Antibody Fv variants against a Streptomyces AIG2-like protein

The target was a gamma-glutamylcyclotransferase AIG2-like domain-containing protein from Streptomyces. The site spanned helices, strands and loops, mixing exposed hydrophobic side chains with acidic and basic ones.

Target sequence: MIAPDPPPAAHLPFFVYGTLRPGEPNHGLFLRGRTAREEPGRLPDAVLYDGPGYPYAVEAPGGQVRGELVGALPEAYEDLLADLDRLEEYAPGDPRNLYERVVRDVVRADGSAVRAWVYLAAPRVADRLRASGTPLDGGDWLARR

Starting Fv: VH: QVQLQESGPGLVKPSETLSLTCTVSGFSWKFYDIHWVRQAPGKGLEWLGVINPSGTPYYNTPFTSRLTISVDTSKNQFSLKLSSVTAADTAVYYCARGGRHIIDHWGQGTLVTVSS VL: EIVLTQSPDFQSVTPKEKVTITCRASQSLILPLHWYQQKPDQSPKLLIKHVENLESGIPSRFSGSGSGTDFTLTINSLEAEDAATYYCQQFEYNYITFGQGTKLEIK

Predicted structure:
Amino acid sequence: MIAPDPPPAAHLPFFVYGTLRPGEPNHGLFLRGRTAREEPGRLPDAVLYDGPGYPYAVEAPGGQVRGELVGALPEAYEDLLADLDRLEEYAPGDPRNLYERVVRDVVRADGSAVRAWVYLAAPRVADRLRASGTPLDGGDWLARR
Amino acid sequence: QVQLQESGPGLVKPSETLSLTCTVSGFSWKFYDIHWVRQAPGKGLEWLGVINPSGTPYYNTPFTSRLTISVDTSKNQFSLKLSSVTAADTAVYYCARGGRHIIDHWGQGTLVTVSS
Amino acid sequence: EIVLTQSPDFQSVTPKEKVTITCRASQSLILPLHWYQQKPDQSPKLLIKHVENLESGIPSRFSGSGSGTDFTLTINSLEAEDAATYYCQQFEYNYITFGQGTKLEIK
Repeated sequence: MIAPDPPPAAHLPFFVYGTLRPGEPNHGLFLRGRTAREEPGRLPDAVLYDGPGYPYAVEAPGGQVRGELVGALPEAYEDLLADLDRLEEYAPGDPRNLYERVVRDVVRADGSAVRAWVYLAAPRVADRLRASGTPLDGGDWLARR
Repeated sequence: QVQLQESGPGLVKPSETLSLTCTVSGFSWKFYDIHWVRQAPGKGLEWLGVINPSGTPYYNTPFTSRLTISVDTSKNQFSLKLSSVTAADTAVYYCARGGRHIIDHWGQGTLVTVSS
Repeated sequence: EIVLTQSPDFQSVTPKEKVTITCRASQSLILPLHWYQQKPDQSPKLLIKHVENLESGIPSRFSGSGSGTDFTLTINSLEAEDAATYYCQQFEYNYITFGQGTKLEIK
């Protein structure tokens, strides 16, 4: 069960690990022109499943998911958050969500951690993936090709 | 308002390539995937594959060696190519709009007959 | 992989009857099941989404229920225009599977 996070005090970066990563198809569709910074990051204690076409990050002790931390331009933040929720088909408290938007610590290349928005597989989806899915080696969507 | 329209030749010779186009309008397609589904005469629905608007396709397993699904975003057009066709590929072919887990709008379909 | 088996394959029906169509999945579904209606010579259309939610414009005589592996579509007072083929559908890991279909014809 994912516990509720306290309300964020400021705009959070987004940790993207799939089709929104630089060079991936949704990056240009959703992020181009809306971000101030993009840098490598990793989500600890998670593994990545191919769902296919869209990856699911699932919490798993000892795992790691690779991706990028993406900081929105201040004027684009609210619209980008809304667009990403729509892309992921996320609504707060909806039992039909495939992803839950949560805050997690993401580790930068220098080893420091930052709080970021992450779309994790919803509990029911995560349970099914653990039971019958196959994790992507190395937790890296880009390495699958 | 949501419109999907299939087009292409209605007759294809065996061993040749079946080629169809789906033109879409009336929705913000960057949020949706386009599916292809076919239905042989008198038979049920058979899902062929899906593509997102950025060009990443996924194919139903029996078709992975023969099927290509692609998109031209400048024209709001999606394409299906099925190579090495036989009489078993005679069907009505649909393109359809959907999210990740549901198809919510269907084109009118186009009959393709494979005739030797 | 997941197989959806509908029952019955075919049924002759009389207007005003209550009609029940079942769909059984070979294993428990992660994602909700959907139902489609295809009238003769028409494209399929979404009828019921997420097990029980009627799509906009669908009459209230249609209802859906179920969970796990067993799902049901009910028409509570059949009308002549309900003569059609009905399909259940699931979508896991970007694989869509349809049931084989249930054809309803008016007697």

All structures and effects here came from computing and comparing predicted interfaces, with nothing measured. HC and LC mark the binder's heavy and light chains, numbered sequentially rather than by an antibody scheme. Each candidate was made from, and compared with, the baseline, meaning the best design up to that point.

1. HC K30L/LC L31F replaced a lysine that lay against target F30 and salt-bridged D83, and a leucine resting on target L98. The model said the pair greatly weakened the interface, so the baseline stayed. No reliable pose emerged. Losing the salt bridge may have mattered, but the two mutations could not be separated.

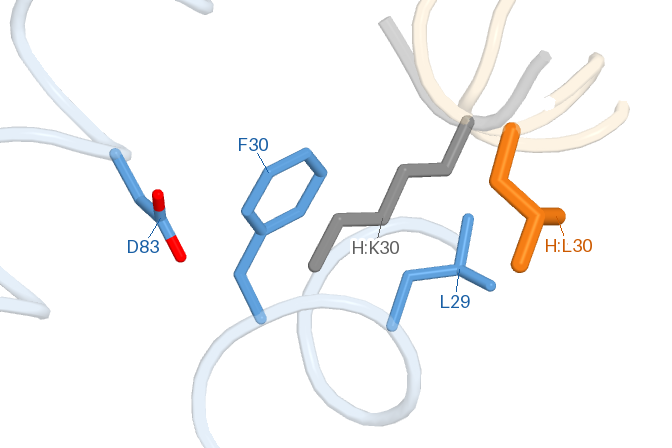
HC K30L overlaid on the earlier pose, with the old side chain gray, the new one orange, and target L29, F30 and D83 blue. These views use one predicted model apiece and draw its polar contacts as dashes; the discussion ignores those that don't recur across predictions.

2. HC F31Q/LC L31F repeated the LC mutation and removed a ring that contacted target F30, D83 and R86. The predicted effect on binding was strongly unfavorable, and the candidate was dropped. Its placement was uncertain too. Glutamine plausibly could not match the ring's packing, though LC L31F may have contributed to both losses.

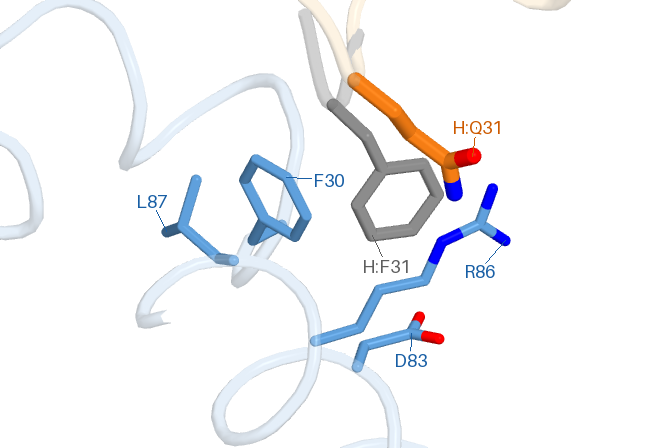
HC F31Q overlaid on the earlier pose, beside target F30, D83, R86 and L87.

3. HC S28D/LC F91K changed two residues with no consistent target contact. The pair likely favored complex formation and became the baseline. HC D28 only grazed target R86, and LC K91 had no regular partner. Attraction between aspartate and arginine may have helped, but the contacts explained little.

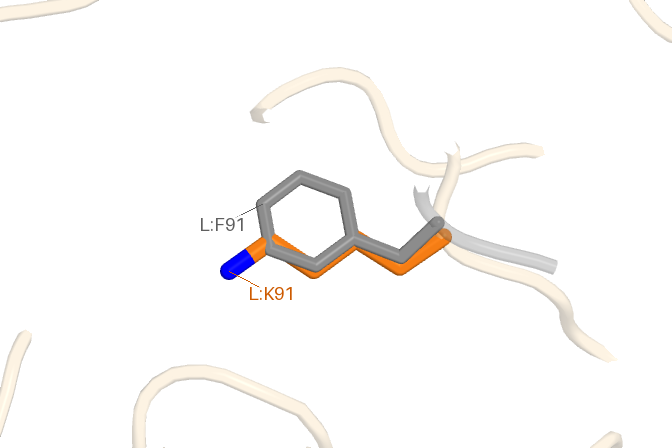
LC F91K, with no target residue close enough to draw.

4. HC R100K/HC I102H/LC N53D altered CDR-H3 and CDR-L2. HC R100 had leaned on target Y54, salt-bridged E88 and hydrogen-bonded through its backbone to E89. HC I102 had no stable contact, and LC N53 brushed target R96. Predicted affinity increased, and all three were carried forward. HC K100 kept both polar links and packed against those glutamates, LC D53 salt-bridged target R96, and LC Y93 settled against target G53. Better charge pairing was a plausible reason, though no mutation was isolated.

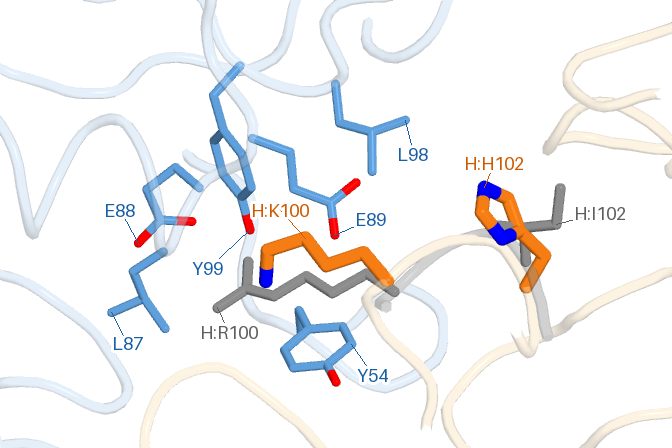
HC R100K/HC I102H with target Y54, E88, E89 and their neighbors.

5. LC Y93S removed the ring lying on target G53. Modelled engagement persisted about unchanged, and the baseline kept tyrosine. The serine's backbone hydrogen-bonded to target Y54, LC I30 traded packing on target R128 for G51, and the LC G66 backbone bonded to R128. These exchanges may have balanced out.

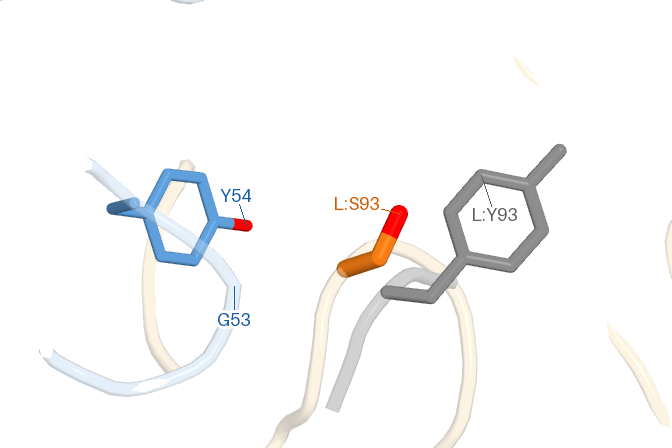
LC Y93S near target G53 and Y54, with the old binder overlaid on the new pose.

6. HC Y32R/LC D53T replaced a tyrosine that skimmed target R86 and the aspartate paired with target R96. The predicted interaction suffered badly, and neither mutation was kept. Without a dependable pose, I could only infer that placing arginine near arginine, removing the salt bridge, or both, were costly.

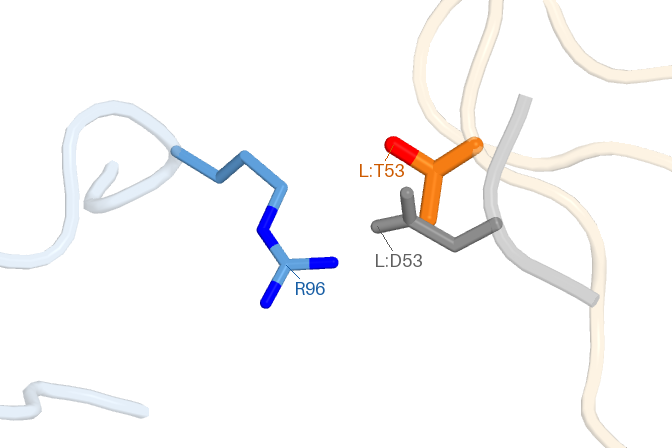
LC D53T beside target R96.

7. LC I30D put an acid where isoleucine had contacted target P52 and R128, with a backbone hydrogen bond to the latter. The model said this weakened the interface severely, so isoleucine stayed. The pose shifted, with LC D30 packing against and salt-bridging target R128 while its backbone bonded to R124. The new charge pair apparently could not make up for the lost hydrophobic side chain.

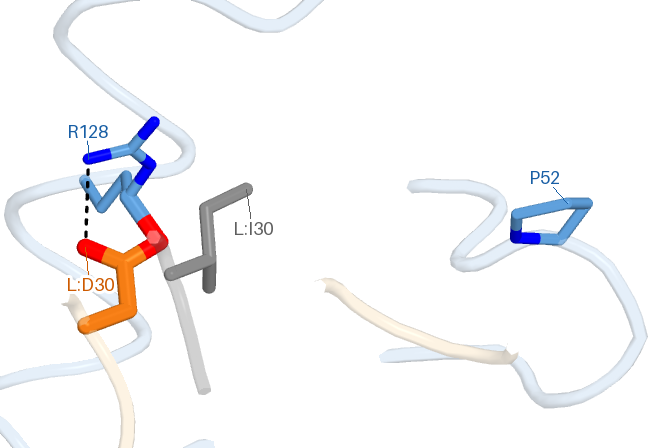
LC I30D with target P52 and R128.

8. LC P32N replaced a CDR-L1 proline that lacked any lasting target contact. The computed effect on binding was strongly favorable, making this the baseline. LC N32 packed against target P52, while new hydrogen bonds joined HC H101 to target Y54 and the LC G66 backbone to target R128. Besides adding a contact, removing proline's backbone constraint may have let the loop sit better.

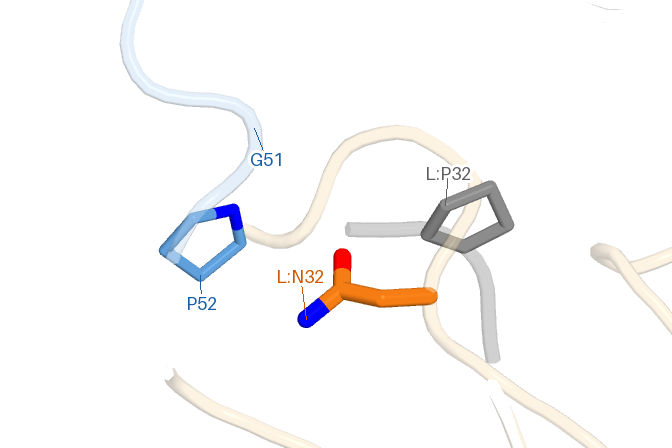
LC P32N near target G51 and P52, with the old binder overlaid on the new pose.

9. HC K100R/LC Y93N changed the lysine touching target Y54 and E88, and a tyrosine that now hydrogen-bonded to target D50 and rested on G53. This likely left complex formation about unaffected, and the baseline stood. Arginine kept the Y54 packing and E88 salt bridge, while asparagine contacted G53 and bonded to its backbone. Either positive side chain seemed adequate at HC 100.

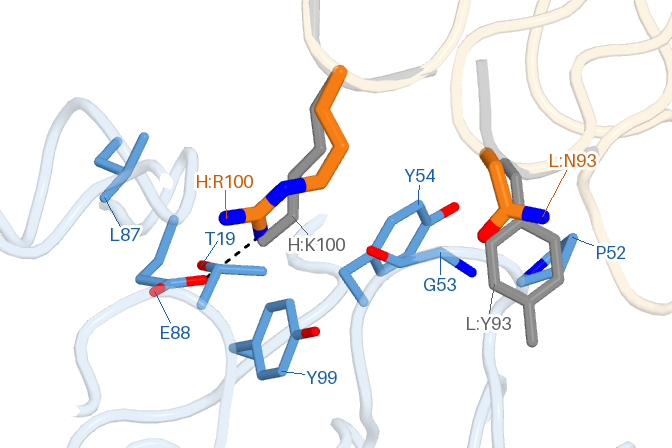
HC K100R/LC Y93N among target residues including P52, G53, Y54 and E88.

10. LC L31D/LC L54V replaced one leucine packed against target V125 and R128, and another whose backbone bonded to target R96. Predicted affinity decreased sharply, and both leucines stayed. LC D31 hydrogen-bonded to target Y56, LC V54 scarcely reached R96, and LC Y93 picked up R144, but the LC I30 and G66 backbones lost their bonds to R128. I suspected the charge placed at a hydrophobic contact, although it was not tested alone.

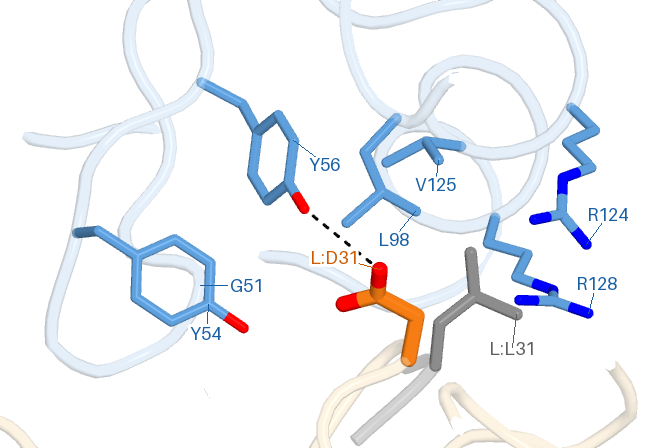
LC L31D with target Y56, V125, R128 and surrounding residues.

11. LC S28N/LC L54I changed a serine with no regular target partner and the leucine bonded through its backbone to target R96. Predicted engagement held roughly steady, so the baseline remained. LC N28 hydrogen-bonded to the backbone of target S132, with no evident payoff. LC I54 preserved the R96 bond, which presumably needed no particular side chain to donate or accept it.

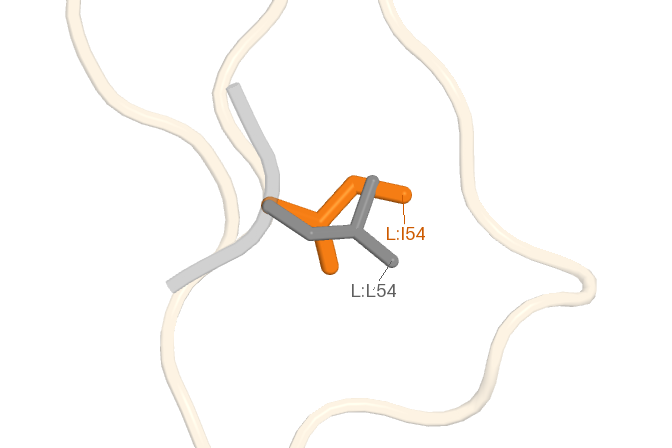
LC L54I, with no target residue within drawing distance.

12. HC P53S/LC V51A replaced a proline resting on target L29 and a valine at the edge of target R128. The modelled interaction was essentially unaffected, and neither was adopted. Both contacts faded, as did the backbone bonds to R128, and LC L31 moved from target V125 to R124. A hydrogen bond from HC Y32 to target R86 and packing of LC L29 on target P52 may have compensated.

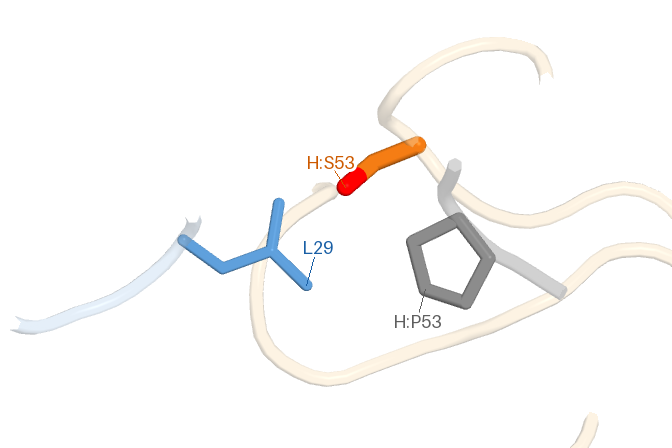
HC P53S beside target L29.

13. HC F31A removed the ring seated against target F30, D83, R86 and L87. The model said the interface became far weaker, so phenylalanine stayed. Alanine hardly reached F30 and R86, HC K30 lost its F30 packing and D83 salt bridge, and LC Y93 lost its bond to target D50. Gains elsewhere, including HC K100 bonding to target Y99, fell short. The ring probably both filled this patch and supported its neighbor's contacts.

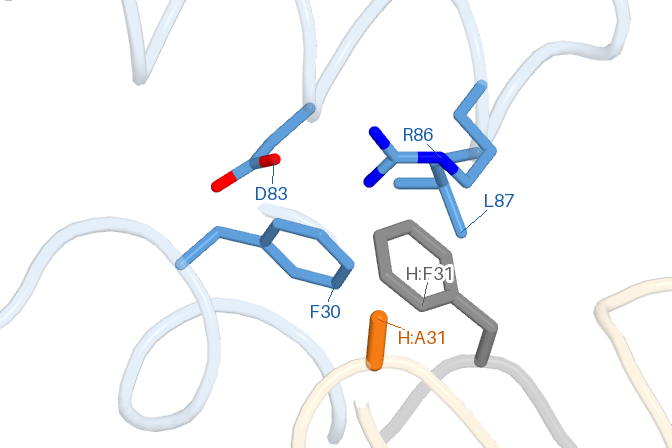
HC F31A with target F30, D83, R86 and L87.

14. HC H101T/LC I96V changed a histidine that hydrogen-bonded to target Y54 and lay against Y54 and L98, plus an isoleucine with no persistent contact. The predicted effect on binding was favorable, and both entered the baseline. HC T101 packed against target P52, HC K100 against E88 and E89, and LC L31 against R124. A smaller residue may have let CDR-H3 fit more closely, though LC I96V could have contributed indirectly.

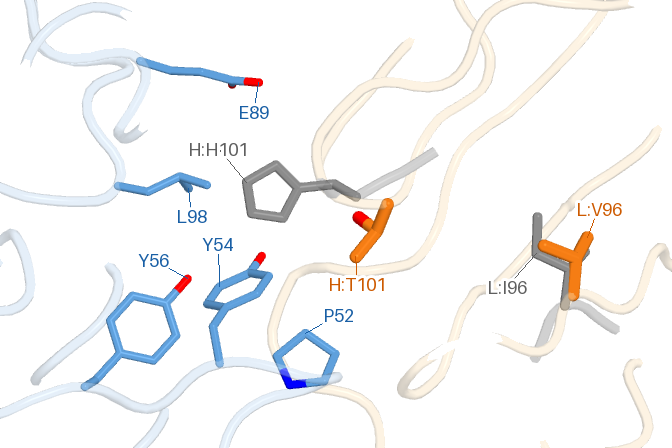
HC H101T/LC I96V with target P52, Y54, Y56, E89 and L98.

15. LC L54D replaced a leucine that by now only brushed target R96. It likely made little difference to complex formation and was not kept. Aspartate bonded to R96 through its backbone, and LC Y93 added packing on target D50. The acid formed no salt bridge, which may be why its charge brought no benefit.

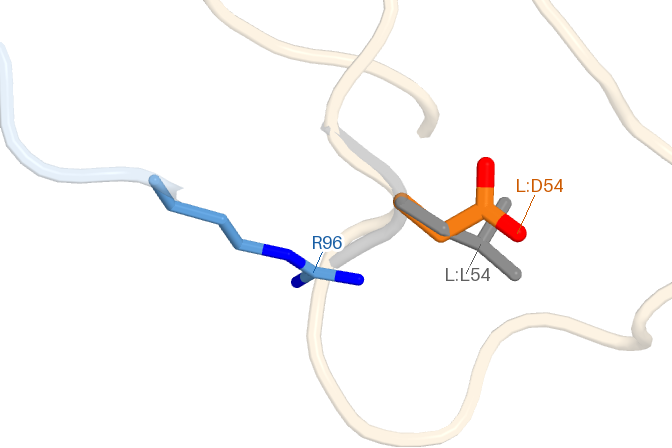
LC L54D beside target R96.

16. LC L31W/LC V51Y enlarged the leucine lying on target R124, V125 and R128, and the valine that just reached R128. The predicted interaction suffered, and the baseline held. Tryptophan contacted target Y56 and L98 instead, while tyrosine packed against and hydrogen-bonded to R128. HC T101 and LC N32 lost target P52, and HC K100 lost its E89 packing, suggesting that the added bulk disturbed neighboring contacts.

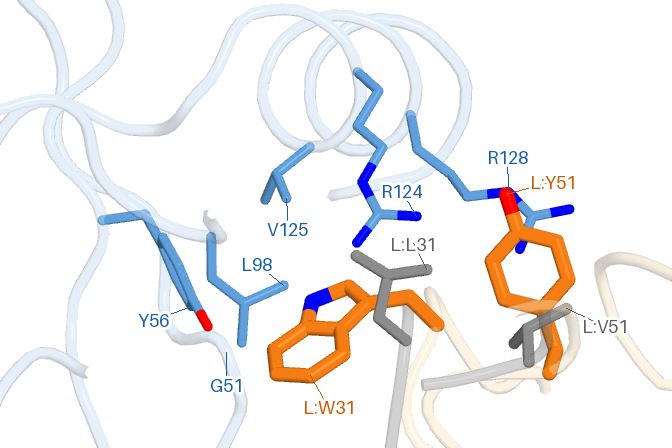
LC L31W/LC V51Y among target residues including Y56, L98, V125 and R128.

The overall best was candidate 14, predicted to bind far better than the start, with a confidently modelled interface. It carried HC S28D/R100K/H101T/I102H and LC P32N/N53D/F91K/I96V.

Final Fv: VH: QVQLQESGPGLVKPSETLSLTCTVSGFDWKFYDIHWVRQAPGKGLEWLGVINPSGTPYYNTPFTSRLTISVDTSKNQFSLKLSSVTAADTAVYYCARGGKTHIDHWGQGTLVTVSS VL: EIVLTQSPDFQSVTPKEKVTITCRASQSLILNLHWYQQKPDQSPKLLIKHVEDLESGIPSRFSGSGSGTDFTLTINSLEAEDAATYYCQQKEYNYVTFGQGTKLEIK

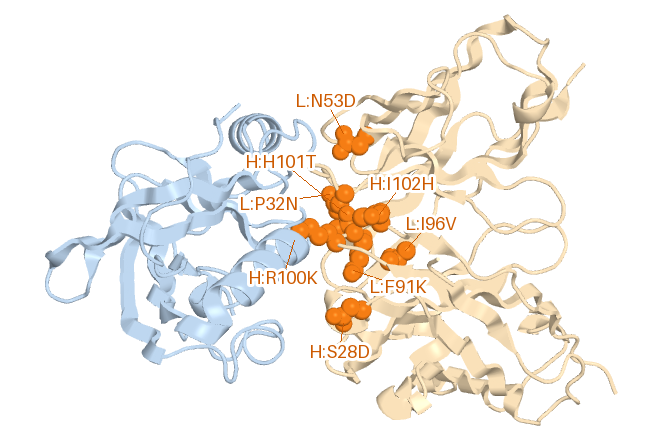
The whole final complex, with the target pale blue, the binder pale orange and side chains differing from the start as orange spheres.

On the HC side, the predictions favored an aromatic ring at HC 31 against target F30, D83, R86 and L87, beside a lysine at HC 30 pairing with D83. They also favored keeping a positive side chain, lysine or arginine, at HC 100 for target E88. Around target P52, compact polar residues did well: asparagine in place of proline at LC 32 and, less certainly, threonine at HC 101.

Along target R124 to L129, the predictions favored medium aliphatic side chains at LC 30 and 31. Acids suited LC 52 and 53, where in the final model LC E52 paired with target R124 and R128, and LC D53 paired with R124 while resting on R96. LC 93 tolerated smaller polar residues, and LC 54 accepted isoleucine or aspartate.

The predictions argued against shrinking HC 31 or putting an acid at LC 30. On evidence from paired mutations only, they also disfavored acidic or aromatic residues at LC 31 and removing the charges at HC 30 or LC 53. A new salt bridge or hydrogen bond was no guarantee of better predicted binding, especially when it cost hydrophobic packing.